Target, the type VI secretion system tube protein Hcp from Pantoea sp.: MASSLFMRVDGISGESQDADHQGWIDILYFTWGASQPGNMHTGGGGGAGKVSFKDLSVVAYIDRATPPLLKYCASGKHISKVEVVSCKAGGTQMEYCLITLEDVLMTDINFSGSQGPDGIAMRYGFQAAKINYAYWEQAANGGKGPQTSTGWNIKENREI

Starting design, a 64-residue minibinder: NYLSVEEILEILKELYEEFKELFEDMEENIDDYSEEEIDYVFSQMKAVAKKIAEYRKKLKAAQQ

The site on Hcp spans a helix (T66, P67, L70, K71), largely hydrophobic strand residues (I109, F111, G113, I120, M122) and neighbouring loops. Two binder helices lie against it.

All structures and binding effects here are inferred by computation, not measured. Each mutant is built from and compared with the incumbent, the best design so far, and its mutations carry forward only if it takes over. Hcp residues are marked "target"; all others are the binder's.

## Position 26

Q: M26, in helix 1, rests on target L70. Would M26->F be considered affinity-maturing?

A: No, it erodes predicted affinity. Phenylalanine keeps that contact and adds target P67, so the contacts alone do not explain the loss.

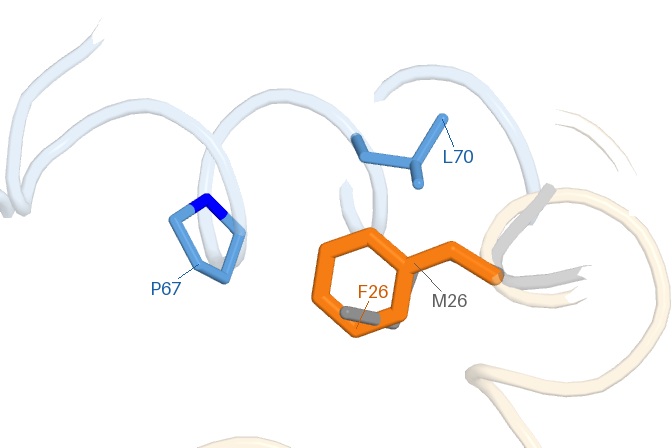
M26->F beside target P67 and L70, with the old side chain gray, the new orange and target residues blue. These views use one predicted model apiece and draw its polar contacts as dashes; the text goes by what most predictions agree on, which may be fewer bonds.

## Positions 35 and 53

Q: In helix 2, E35 has no lasting target contact and A53 grazes target D118 and G119. E35->Q with A53->Y: good idea or bad for binding?

A: Neither, really. Modelled binding holds steady. Q35 stays unengaged, and Y53 leans on target D118 without evident benefit.

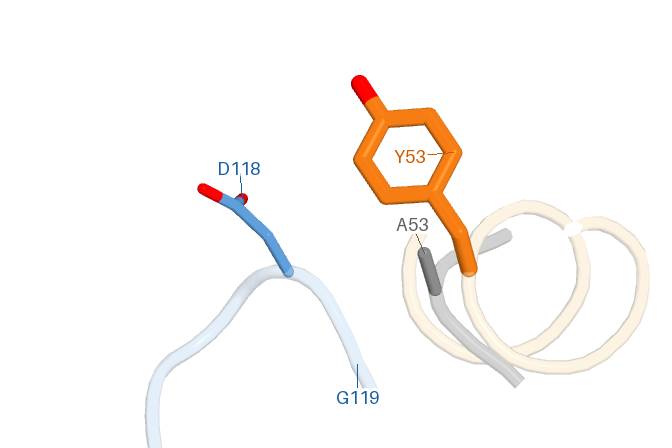
A53->Y beside target D118 and G119.

## Position 56

Q: R56, in helix 2, hydrogen-bonds to the backbone of target G113 and G116. If I introduce R56->Q, what happens?

A: Predicted binding stays put. Glutamine packs against target G119 and bonds to its backbone, apparently an even trade.

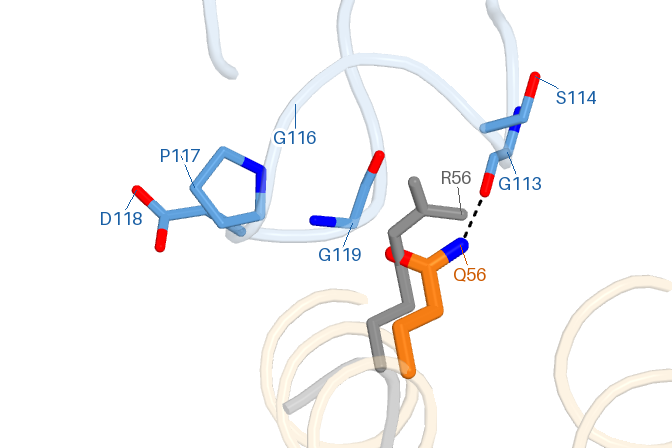
R56->Q beside target G113 through G119.

## Positions 16 and 30

Q: In helix 1, Y16 contacts target G113 and I120, and I30 contacts target P67, L70 and K71. What do Y16->Q and I30->E do to binding?

A: They greatly weaken predicted binding, and the binder cannot be placed reliably. Making two packing residues more polar probably costs hydrophobic burial, though their effects cannot be separated.

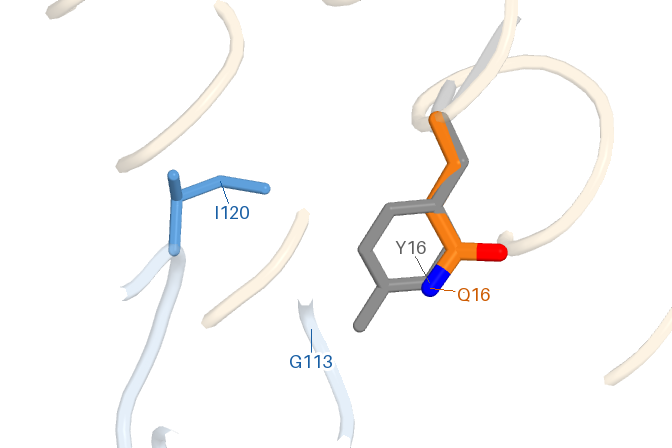
Y16->Q, overlaid on the earlier design's pose, beside target G113 and I120.

## Positions 23 and 42

Q: F23 (helix 1) sits on target I109, F111 and M122, and F42 (helix 2) on target I62, D63, R64, T66 and P67. Would F23->H with F42->H mature affinity?

A: No, computed affinity erodes. No dependable binding geometry emerges. Histidine may be too small and polar for one or both patches.

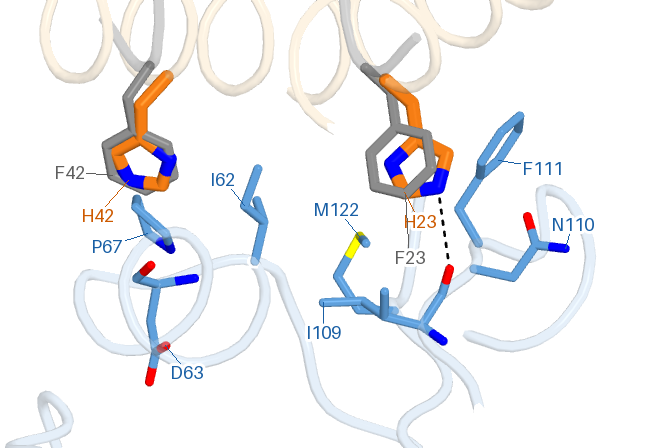
F23->H and F42->H near target I62, P67, I109, F111 and M122.

## Positions 27 and 46

Q: E27 (helix 1) lies against target L70, while K46 (helix 2) has no stable partner on Hcp. E27->S with K46->R: good idea or bad?

A: Good idea, predicted affinity rises, and this becomes the incumbent. S27 only brushes target L70, while R46 forms a salt bridge with target E15. Arginine's reach may help, as may removing a charge beside leucine; neither mutation is tested alone.

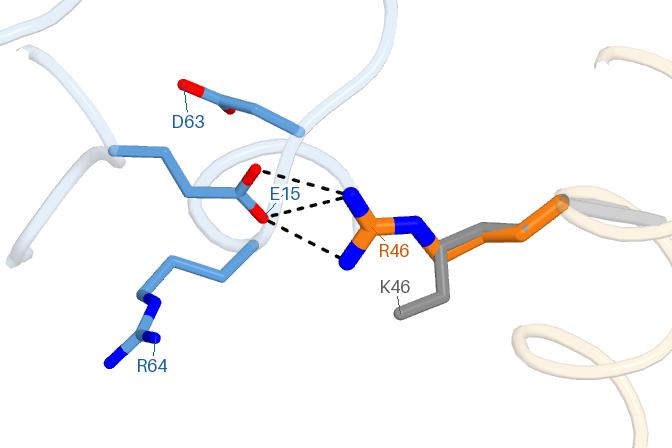
K46->R beside target E15, D63 and R64.

## Histidine at 23

Q: The incumbent's F23 touches target I109, N110, F111 and M122. What happens if I introduce F23->H alone?

A: Predicted binding decreases. Histidine retains target F111 and hydrogen-bonds to the backbone of target I109, which seemingly cannot repay the lost hydrophobic packing.

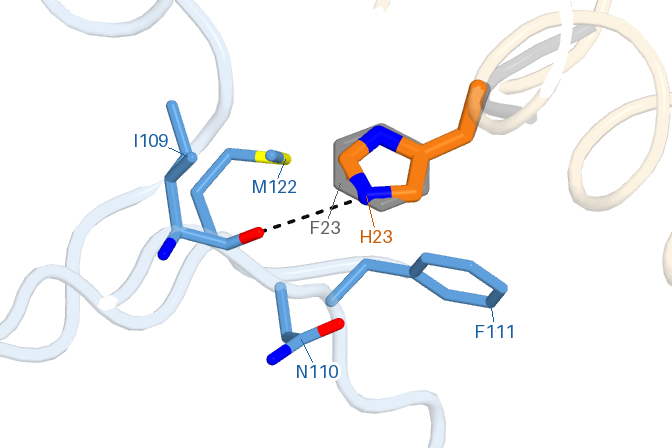
F23->H beside target I109, N110, F111 and M122.

## Asparagine at 56

Q: R56 still bonds to the backbone of target G113 and G116. What does R56->N do?

A: It strengthens modelled binding, giving a new incumbent. Asparagine bonds to the backbone of target S114 instead. Since glutamine makes little difference, the shorter amide's reach may suit this loop better.

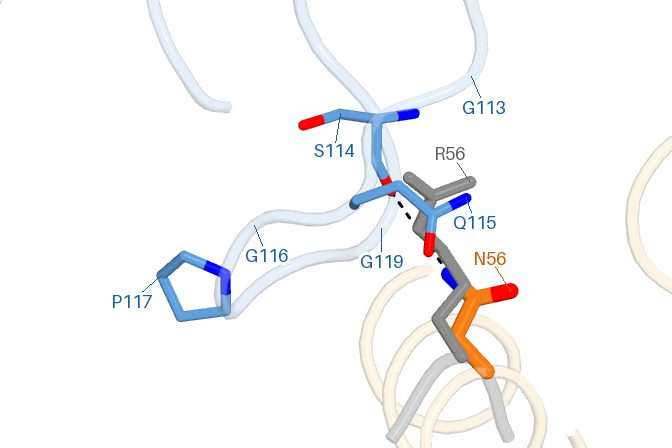
R56->N beside target G113, S114 and G116.

## Positions 31 and 42

Q: D31 (helix 1) skims target K71, A74 and S75, while F42 nestles between target I62 and P67. Would D31->Y with F42->I count as affinity-maturing?

A: No, expected affinity erodes. Y31 packs against target K71 and bonds to its backbone, but I42 keeps only target I62 and P67. F19, A49 and I52 also lose contacts, while M26 and M45 gain some. Losing the ring at 42 is a plausible but unisolated cause.

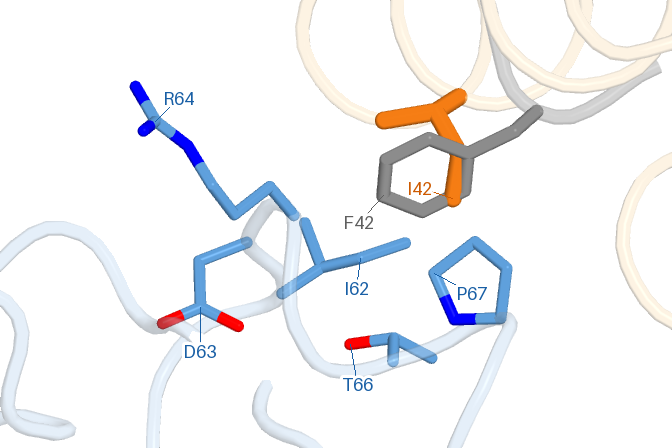
F42->I beside target I62, D63, R64, T66 and P67.

## Positions 46 and 49

Q: In helix 2, R46 pairs with target E15 and touches target I62, and A49 meets target I120. R46->A with A49->I: good idea or bad?

A: Bad idea; predicted binding drops sharply. The salt bridge disappears and the binder shifts, putting I49 on target I62, D63 and P67 and rearranging helix 1's contacts. Lost charge pairing, crowding at 49, or both may be responsible.

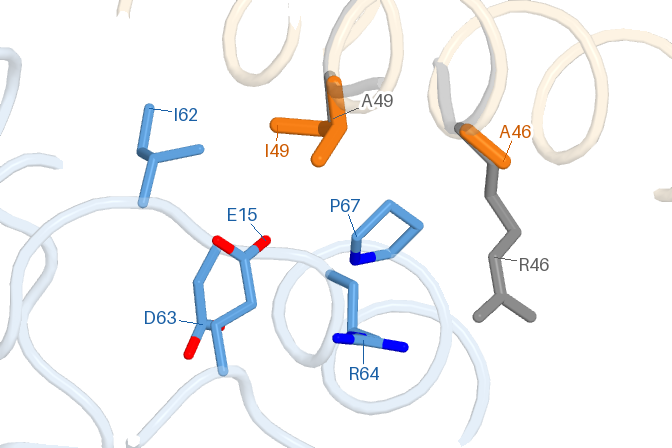
R46->A and A49->I near target E15, I62, D63 and P67, with the old binder overlaid on the new pose.

## Position 35

Q: E35 makes no persistent contact with Hcp. If I introduce E35->D, what happens?

A: Computed binding stays put. Aspartate keeps the charge and is equally unengaged, so the interface probably changes little.

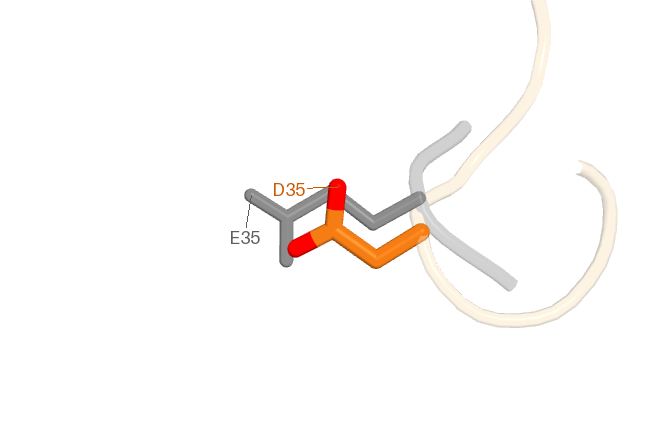
E35->D, with no target residue near enough to draw.

## Position 53

Q: A53 now rests on target D118. What does A53->N do to binding?

A: It weakens predicted binding. N53 only grazes target D118 and G119, and the bond to target S114's backbone passes from N56 to Y16. F23 and M45 gain contacts. Tyrosine was tolerated here, so disturbed loop contacts are a likelier cause than size.

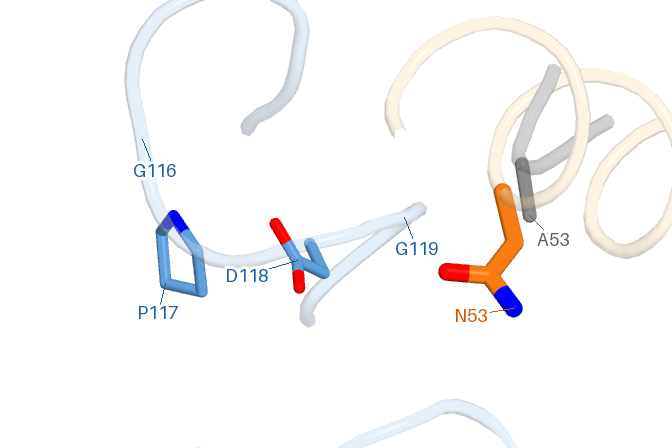
A53->N beside target G116 through G119.

## Serine at 23

Q: F23 covers target I109, F111 and M122. Would F23->S be affinity-maturing?

A: No, predicted affinity erodes severely. Serine keeps only target F111, probably leaving the hydrophobic patch poorly covered. Farther away, I52, A53 and N56 lose their loop contacts.

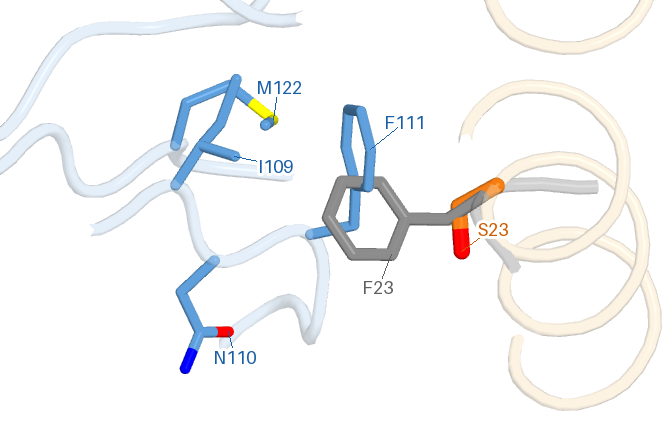
F23->S beside target I109, N110, F111 and M122.

## Threonine at 23

Q: With F23 on those same strand residues, is F23->T a good idea or bad?

A: Bad idea; modelled binding drops steeply. The binder's placement is uncertain, so new contacts cannot be assigned. Threonine presumably offers too little nonpolar surface to replace the ring.

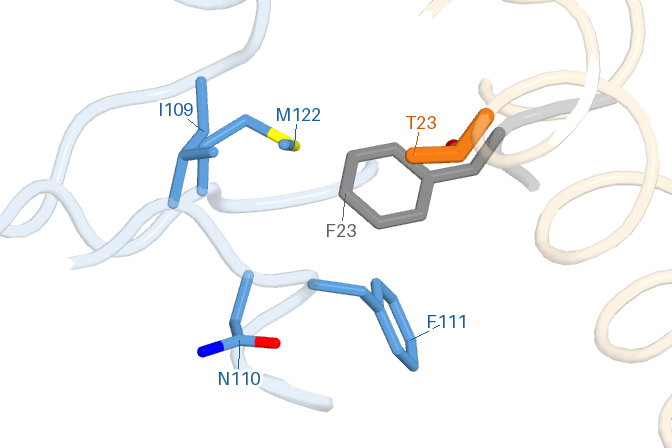
F23->T beside target I109, N110, F111 and M122.

## Valine at 23

Q: Starting again from F23 on target I109, F111 and M122, what happens if I introduce F23->V?

A: Predicted binding decreases greatly. Valine scarcely reaches target L70 and M122, and A53 and N56 lose their loop contacts. Hydrophobicity alone seems insufficient without phenylalanine's size and shape.

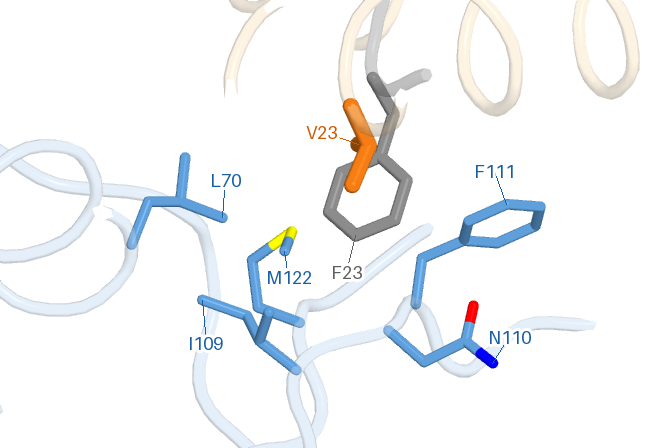
F23->V beside target L70, I109, F111 and M122.

## Position 31

Q: D31 lightly touches target K71, A74 and S75. What does D31->L do?

A: It strengthens predicted binding, and this mutant becomes the incumbent. Leucine settles on target A74 and S75, and E35 gains a salt bridge with target K71. A nonpolar side chain probably covers these small helix residues more readily than a water-loving carboxylate.

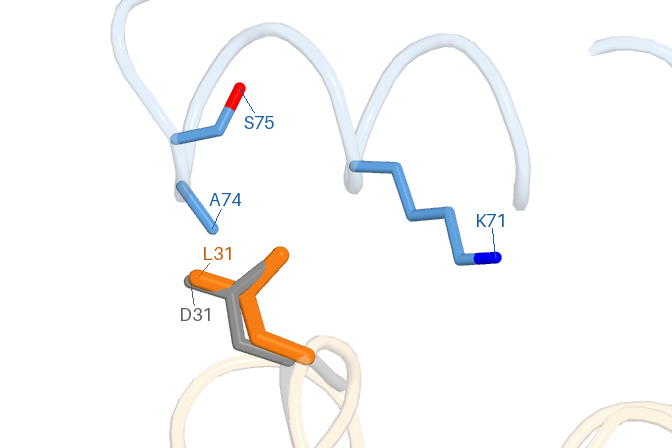
D31->L beside target K71, A74 and S75.

## Position 30

Q: I30 fits against target P67, L70 and K71. Would I30->Y mature affinity?

A: No, computed affinity erodes heavily. Tyrosine keeps those partners and bonds to target P67's backbone, but E35 loses target K71, I38 loses target P67 and N56 loses target S114. The larger ring may push the binder out of position.

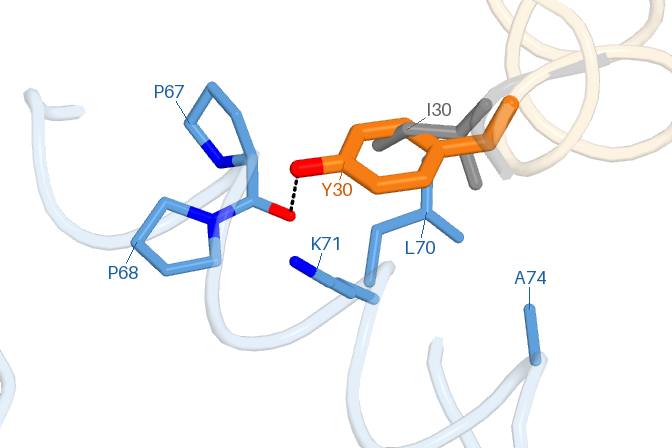
I30->Y beside target P67, L70 and K71.

## Positions 42 and 49

Q: F42 contacts target I62, D63, R64, T66 and P67, and A49 contacts target I120. F42->Y with A49->V: good idea or bad?

A: Bad idea; predicted binding drops. Y42 bonds to the backbone of target D63 and R64 but loses target T66, while V49 adds target I62. Y16 and S27 gain contacts too, so the decline is not obvious from contacts. Burying a hydroxyl or crowding position 49 might contribute.

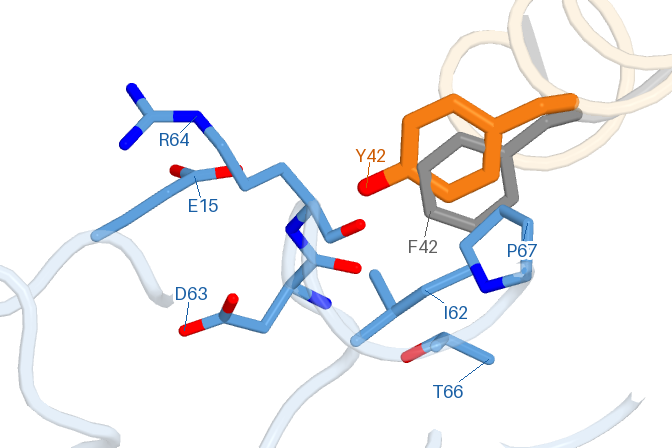
F42->Y beside target I62, D63, R64, T66 and P67.

## What Hcp wants from a binder

The best design carries E27->S, D31->L, K46->R and R56->N. It is predicted to bind far better than the start, with a confidently modelled interface.

Its sequence: NYLSVEEILEILKELYEEFKELFEDMSENILDYSEEEIDYVFSQMRAVAKKIAEYNKKLKAAQQ

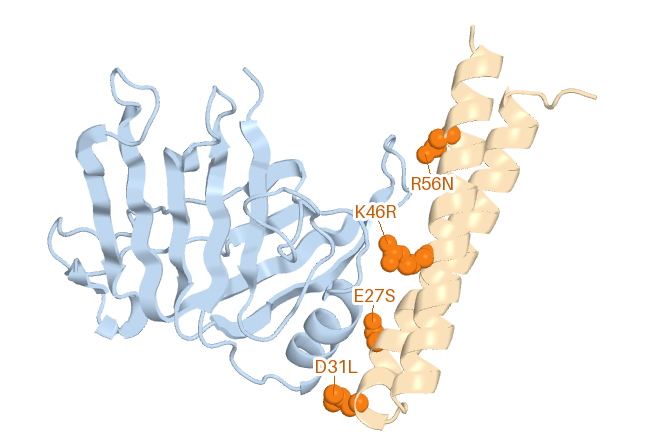
The final complex, with the target pale blue, the binder pale orange and side chains that differ from the start as orange spheres.

The predictions favor a hydrophobic centre. The clearest preference is phenylalanine at 23, over target I109, F111 and M122, with Y16, F19 and K20 also covering the strands. Against the target helix, they favor methionine at 26, isoleucine at 30 and leucine at 31. Keeping Y16, F42 and a small A49 also looks preferable, though that evidence comes only from paired mutations.

Around this centre, the favored design has a short amide at 56 for target S114's backbone, and salt bridges from R46, E35 and K50 to target E15, K71 and D118, respectively. No bridge's contribution is isolated.

The predictions disfavor smaller or polar residues at 23, the aromatic replacements tried at 26 and 30, and asparagine at 53. An added hydrogen bond or contact is no assurance of better modelled binding, especially when existing packing is lost.